# Nanobody substitutions against a thioredoxin domain-containing protein

Target, a thioredoxin domain-containing protein from Cystobacterineae: MPLRRDIPLFQLATEDGHERGTRKAWQRREMVVALLHANCEDCQRLHAELEALAPGWHEEEVEAFTVMMPGQPGEPVLPGALKDEQGTVTWKLSECFGRVPGTAVVAVASRFGELYGVVEVHGQPTARVLAEALEWLDLAQRQCGECSAPLWD

Starting nanobody, numbered sequentially along the chain: QVQLVESGGGLVQAGGSLRLSCAASGATLEDLNVTWFRQAPGKEREFVAAVVKNSDITTYLPSVKGRFTISRDNAKNTVYLQMSSLKPEDTAVYYCGGNEDDSLVTAAGFDYWGQGTQVTVSS

This is the structural model for those sequences.
Amino acid sequence: MPLRRDIPLFQLATEDGHERGTRKAWQRREMVVALLHANCEDCQRLHAELEALAPGWHEEEVEAFTVMMPGQPGEPVLPGALKDEQGTVTWKLSECFGRVPGTAVVAVASRFGELYGVVEVHGQPTARVLAEALEWLDLAQRQCGECSAPLWD
Amino acid sequence: QVQLVESGGGLVQAGGSLRLSCAASGATLEDLNVTWFRQAPGKEREFVAAVVKNSDITTYLPSVKGRFTISRDNAKNTVYLQMSSLKPEDTAVYYCGGNEDDSLVTAAGFDYWGQGTQVTVSS
Repeated sequence: MPLRRDIPLFQLATEDGHERGTRKAWQRREMVVALLHANCEDCQRLHAELEALAPGWHEEEVEAFTVMMPGQPGEPVLPGALKDEQGTVTWKLSECFGRVPGTAVVAVASRFGELYGVVEVHGQPTARVLAEALEWLDLAQRQCGECSAPLWD
Repeated sequence: QVQLVESGGGLVQAGGSLRLSCAASGATLEDLNVTWFRQAPGKEREFVAAVVKNSDITTYLPSVKGRFTISRDNAKNTVYLQMSSLKPEDTAVYYCGGNEDDSLVTAAGFDYWGQGTQVTVSS
């Protein structure tokens, strides 16, 4: 059952200046949104796993976004992640997810922005976090798969 | 010393079925994340199906979901990949990987590997 909340629209840039945002996924792709710390080993491992899945996900109408929460100068960078230097997107996402800003999570939303699930990164093995997020993604894609069906009623 | 051995590969017609086995010695498979990967000629190794250590939680590459089933038989210390409705694009060498850490789909995070079993699906 979806959480009856809509993920906010956002646009951010990677460390090398490439901009990505939810607008291109809107109505086309389910969204996996990871809100992660750059200097956390669990977050780094989870990000690597998500990056490994992302190319295949694009083929399956899924878009992945890693939002790197604000950190200190000189901290490591999550390769290919979106930088939220002002913390504005972090704050909006945390509010939508029902979490304190700074809580690392993986969230899944439908292509219409409806939030399906939020999985906290800390307090459990990274493999379990990923597996739970994938189950939410499967549910979101099964529900939204009927969007292509002929309209009746 | 942990060893993983795959078996069950072979030649099969499109639409057919195969069951791959990954048997372990030197470790209890329940204590490992166990993931099947596959590699087609000229392509990168890709995640197929995984079972999370100490749980029944499983996950699948989207293109195989509904056709493939991963399972673990703790009494036999073996993980299976049941493959049904096989397509020519499923042709690959299938590898069983294991790790004690937190990796599930990234091959670089796996410490134990079998030598692979060939699956060939003919049209």

No experimental measurements were used; all structures and binding effects are computational predictions.

## CDR3 and CDR2 near target R45, E49 and A127

The CDR3 substitution L104I was predicted to be deleterious. L104 had formed a backbone hydrogen bond to target E49 and rested against target A127. The variant could not be placed reliably on the target, leaving the cause unclear, and the starting sequence remained the working design.

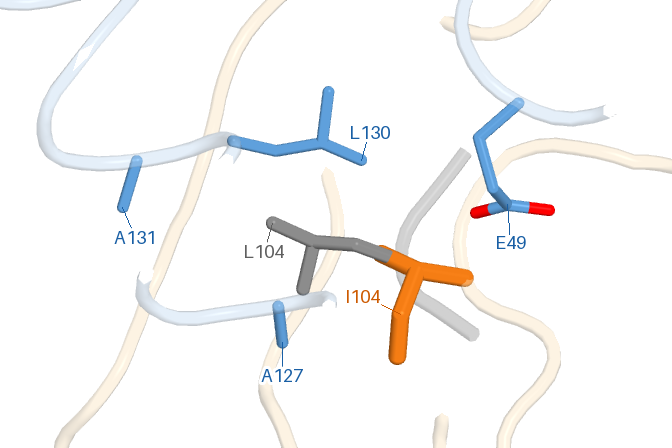
Binder substitution L104I near target E49, A127, L130 and A131, with the old side chain gray, the new one orange and target residues blue. Here and below, any dashes link polar atoms that lie close in one sampled model; some don't hold up in repeat predictions, and the text doesn't count them.

D102S, also in CDR3, improved predicted binding and was carried forward. The aspartate had contacted target R45, P125 and T126 and formed a salt bridge with R45, but lay close to the like charge of target D42. Serine only grazed the target, and removing that repulsion may have helped. The pose also shifted, bringing binder V52 against target A131 and binder I57 against target L134 and E135.

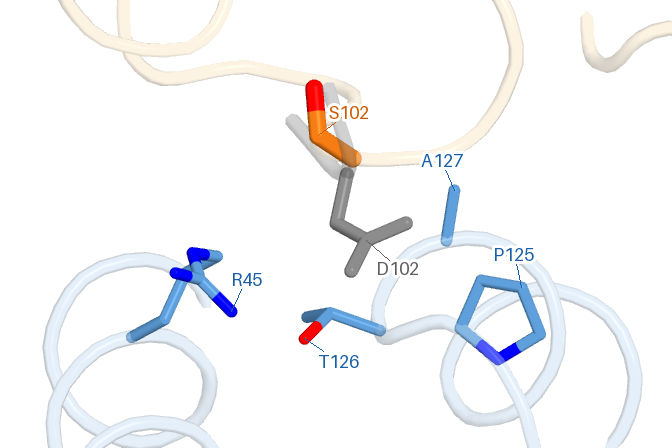
Binder substitution D102S near target R45, P125, T126 and A127.

V52L/V105A, spanning CDR2 and CDR3, was predicted to be highly damaging and was discarded. V52 had contacted target A131, while V105 had lain against target E49 and L53. No dependable pose emerged, and the effects of the two substitutions could not be separated.

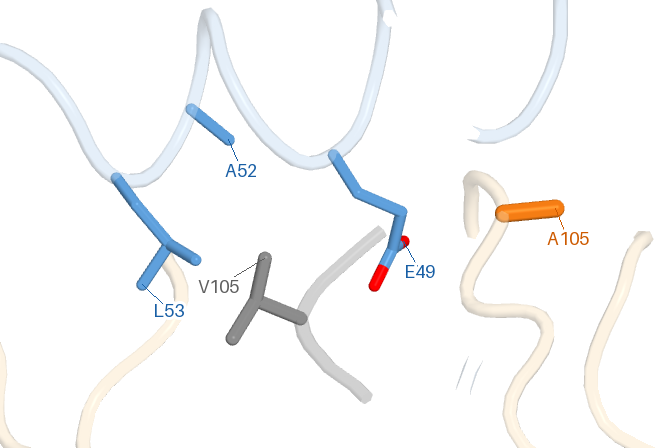
Binder substitution V105A, overlaid on the earlier design's pose, near target E49, A52 and L53.

The CDR3 variant S102T/S103A/V105L ranked lower than the working design. T102 contacted target R45, and the larger L105 reached target A52 and L130 while retaining L53. However, alanine removed the hydrogen bond from S103 to target E49, and binder D101 lost its backbone hydrogen bond with target A127. These polar losses may have outweighed the added packing.

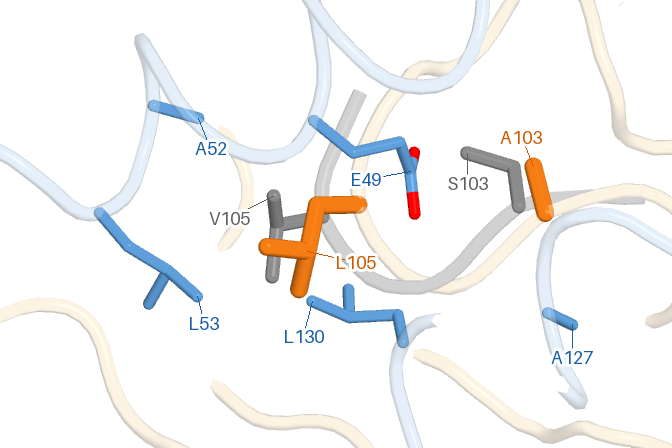
Binder substitutions V105L and S103A near target E49, A52, L53, A127 and L130.

S102D/V105A/T106N was predicted to be beneficial and became the working design. In a shifted pose, the restored D102 regained its salt bridge with target R45 and now hydrogen-bonded to target T126 and to the backbone of T126 and A127. A105 kept the contact with target L53. Both A105 and N106 preserved backbone hydrogen bonds to target E49, although the additional bond made by T106 was lost. Binder framework residue S63 gained hydrogen bonds to target E60. No single substitution could be credited.

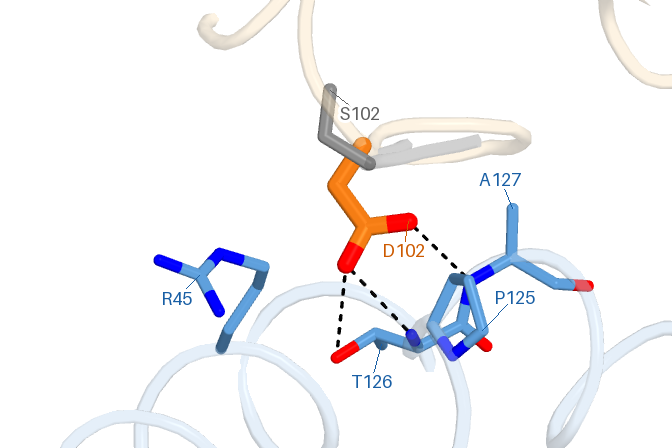
Binder substitution S102D near target R45, P125, T126 and A127.

In this new background, L104I was predicted to be neutral and was not retained. Isoleucine kept the backbone hydrogen bond to target E49 and the contact with A127, and additionally reached L130. That extra hydrophobic contact was apparently insufficient on its own.

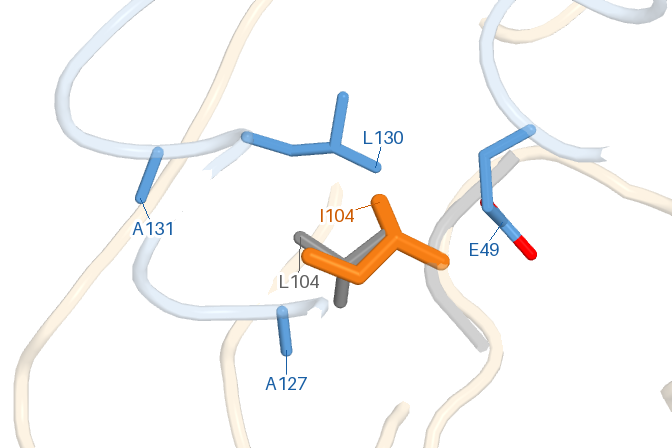
Binder substitution L104I near target E49, A127, L130 and A131.

V52L/L104I ranked higher, and both substitutions were kept. V52 had contacted target A127, whereas the longer leucine also reached R128. I104 again touched target L130, while binder D102 lost its salt bridge with target R45. Since L104I alone had been neutral, the gain probably depended on L52, either by itself or together with I104.

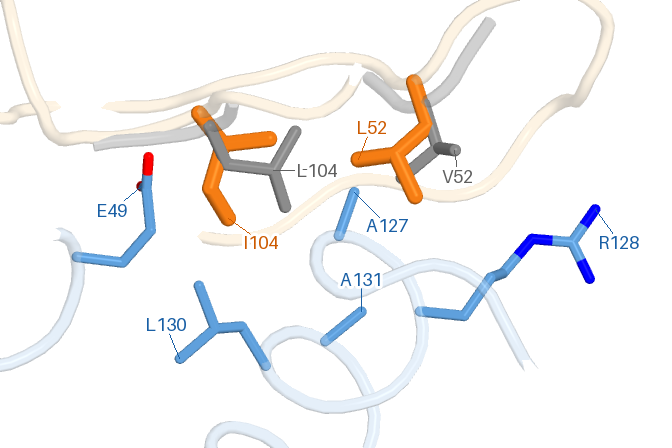
Binder substitutions L104I and V52L near target E49, A127, R128, L130 and A131.

Predicted binding was sharply reduced by A105N/N106V, which was rejected. A105 had contacted target L53 and N106 had contacted A48 and E49, with both backbones bonded to E49. The variant had no reliable pose. A polar amide beside L53 may have been unfavorable, but neither substitution was tested alone.

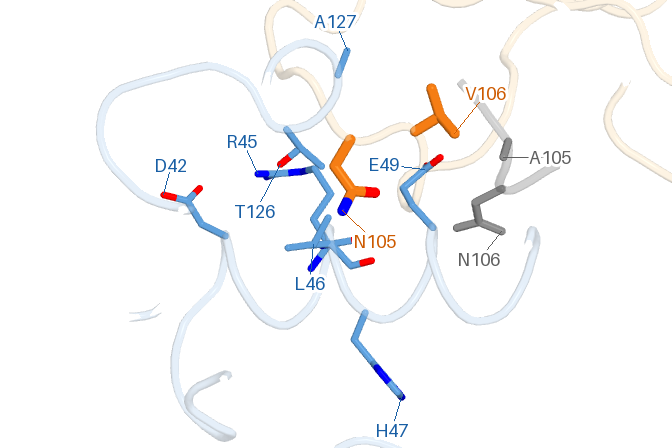
Binder substitutions N106V and A105N, overlaid on the earlier design's pose, near target D42, R45, L46, H47, E49, T126 and A127.

Applied to the current working design, D102S was predicted to be very harmful. Serine stayed against target P125 and T126 and made a backbone hydrogen bond with A127, but lost the aspartate's side-chain hydrogen bonds and its contact with R45. Other binder contacts with target R128 and E60 also disappeared. The contrast with the earlier D102S result suggested that aspartate was valuable when the pose let its carboxylate accept hydrogen bonds at the start of the target helix.

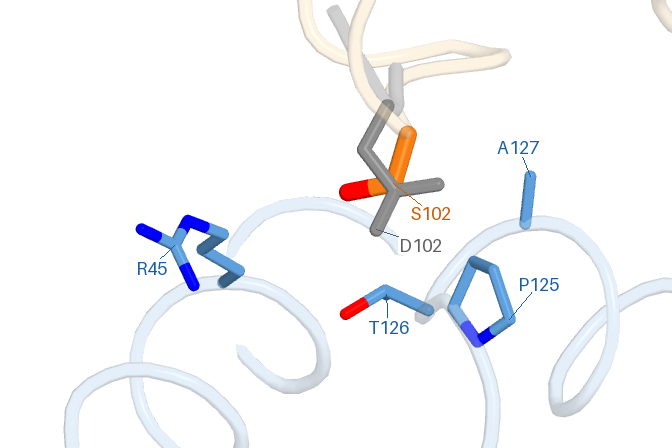
Binder substitution D102S near target R45, P125, T126 and A127.

## CDR2 and CDR3 around target T126 to A131

L52F was predicted to be deleterious, so leucine stayed. Phenylalanine retained target A127 but exchanged R128 for A131. Binder S103 lost its hydrogen bond to target E49, and framework contacts with target E60 thinned, suggesting that the bulky ring disturbed the fit well beyond CDR2.

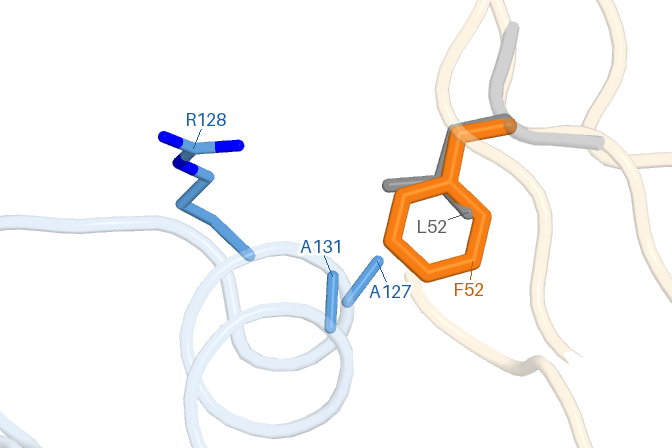
Binder substitution L52F near target A127, R128 and A131.

L52W/S55P/D102Y ranked far below the working design. It placed large aromatics where L52 had met target A127 and R128 and where D102 had bonded to T126 and A127. Proline replaced a CDR2 serine that only brushed R128. Crowding and lost hydrogen bonds were plausible causes, but there was no trustworthy pose in which to check them.

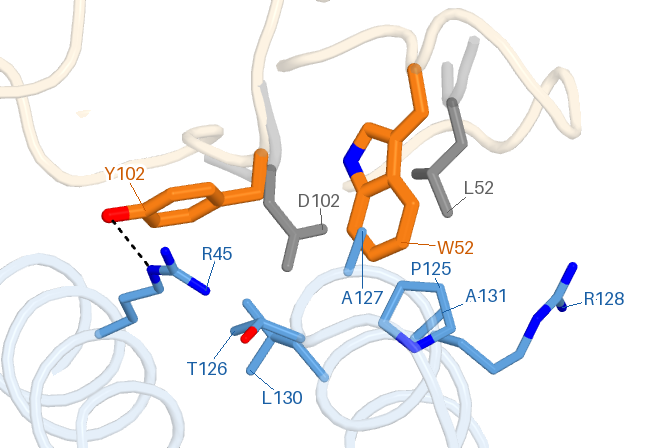
Binder substitutions D102Y and L52W near target R45, P125, T126, A127, R128, L130 and A131.

## The CDR3 base and the loops facing the target helices

G109A was predicted to be advantageous and entered the working design. Neither residue at this CDR3 position made a persistent target contact. Elsewhere, binder D101 gained a salt bridge with target R45, while D102 lost a hydrogen bond to target T126 but kept one to its backbone. Alanine is less flexible than glycine and may have acted indirectly by restraining the loop.

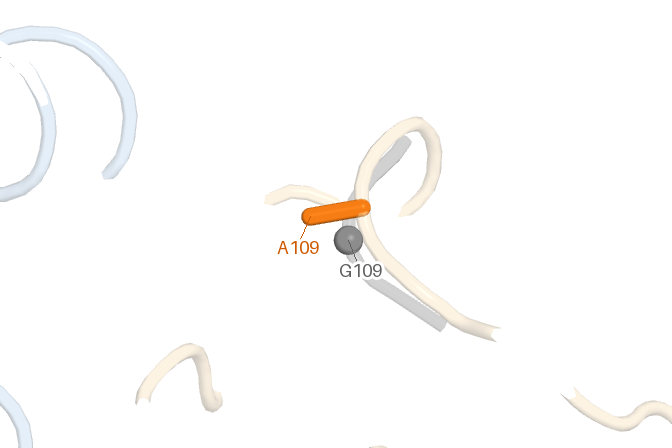
Binder substitution G109A, with no target residue close enough to be drawn.

The CDR2 variant L52F/I57V/T58I greatly reduced predicted binding and was dropped. F52 again traded target R128 for A131, the shorter V57 also lost R128, and I58 gave up threonine's faint contact with target E135. Binder P62 gained a contact with target W57, but binder L61 and S63 lost their interactions with target E60. The earlier L52F result suggested that phenylalanine accounted for part of the decline.

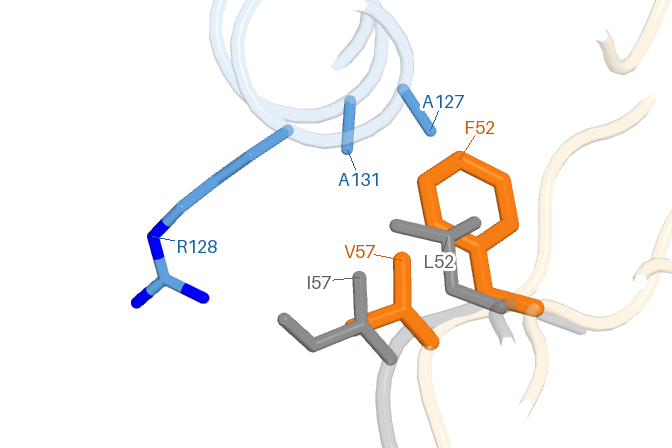
Binder substitutions L52F and I57V near target A127, R128 and A131.

S103E left predicted binding essentially unchanged and was not adopted. Glutamate replaced serine's hydrogen bond to target E49 with a salt bridge to target R45, while still touching E49. The new attraction may have been offset by the lost bond and the neighboring negative charge.

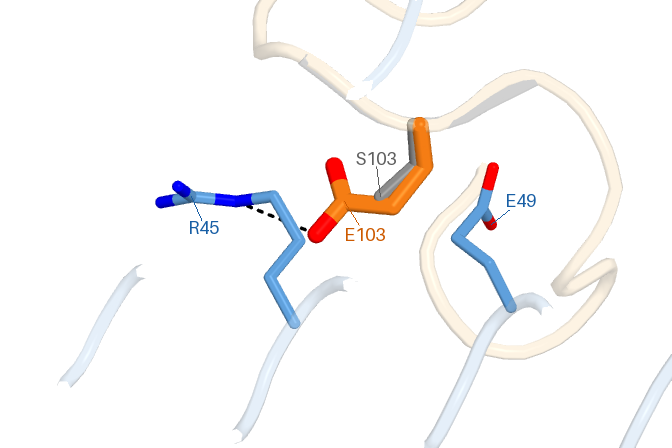
Binder substitution S103E near target R45 and E49.

L52V/D102I/S103K was predicted to be severely damaging and was set aside. It shortened the side chain that had reached target R128, removed the carboxylate bonded to the T126 backbone, and replaced the serine bonded to E49. The complex could not be modelled reliably, so individual contributions remained unknown.

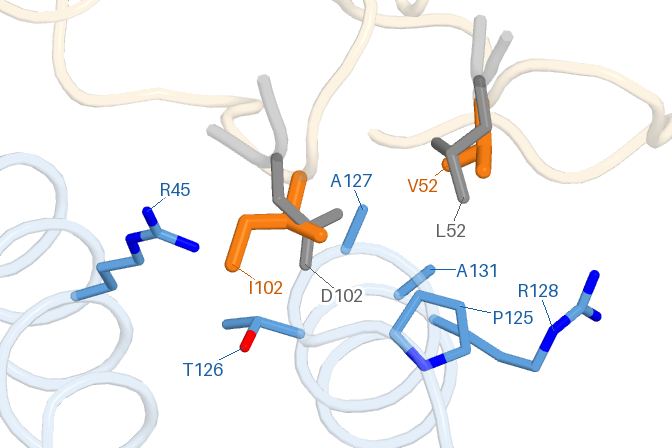
Binder substitutions D102I and L52V near target R45, P125, T126, A127, R128 and A131.

S103K/A105Y also ranked much lower and was not kept. S103 had bonded to target E49, and A105 had sat against target L53. Lysine might have been repelled by target R45, or tyrosine might have been too large, but the lack of a credible pose left both ideas unconfirmed.

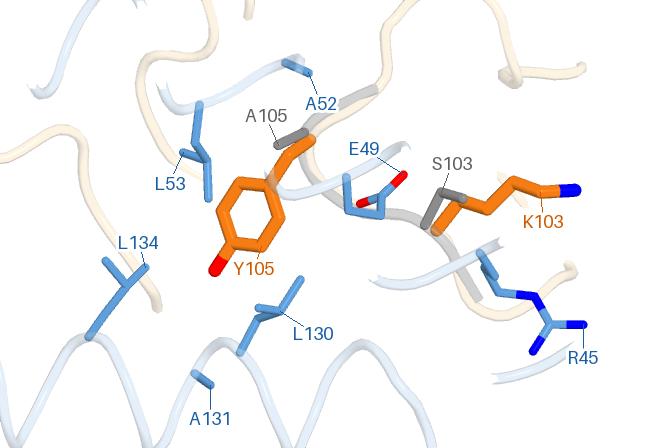
Binder substitutions A105Y and S103K near target R45, E49, A52, L53, L130, A131 and L134.

## The complete interface

The best design carried V52L/L104I/V105A/T106N/G109A. It ranked far above the starting nanobody, and its interface was predicted with confidence.

Final sequence: QVQLVESGGGLVQAGGSLRLSCAASGATLEDLNVTWFRQAPGKEREFVAAVLKNSDITTYLPSVKGRFTISRDNAKNTVYLQMSSLKPEDTAVYYCGGNEDDSIANAAAFDYWGQGTQVTVSS

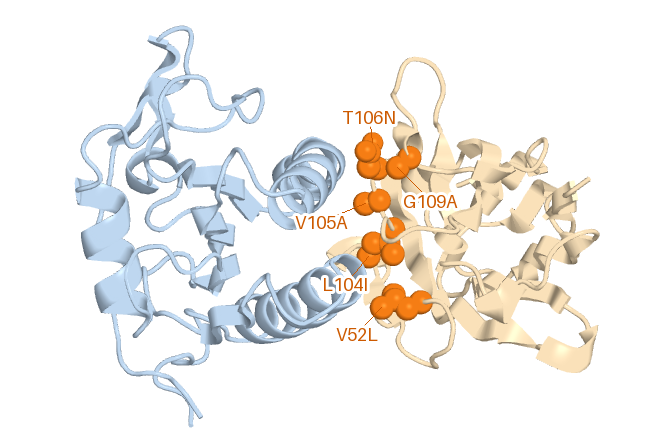
The final complex, with the target pale blue, the binder pale orange and side chains that differ from the start shown as orange spheres.

The predictions favored a CDR3 whose backbone at positions 104 to 106 hydrogen-bonded to target E49, supported by serine at 103, where glutamate was also tolerated. Aspartates suited positions 101 and 102, pairing with target R45 and the T126 backbone, respectively. The preferred combination placed I104 against target A127 and L130, a small A105 against L53, and N106 against A48, with A109 away from the target.

In CDR2, the predictions favored aliphatic side chains, with L52 against target A127 and R128 and I57 against R128, while T59 covered A131 and L134. The framework completed the modelled interface: F47 met target L53, L61 through S63 engaged E60, and the positive K65 paired with E135 and D138.

The predictions argued against aromatics at binder position 52 and against replacing D102 once its hydrogen bonds had formed. Lysine at 103 and leucine, asparagine or tyrosine at 105 were also disfavored, though only in combination with other substitutions. These preferences depended on context, since D102S and L104I each fared differently in different backgrounds.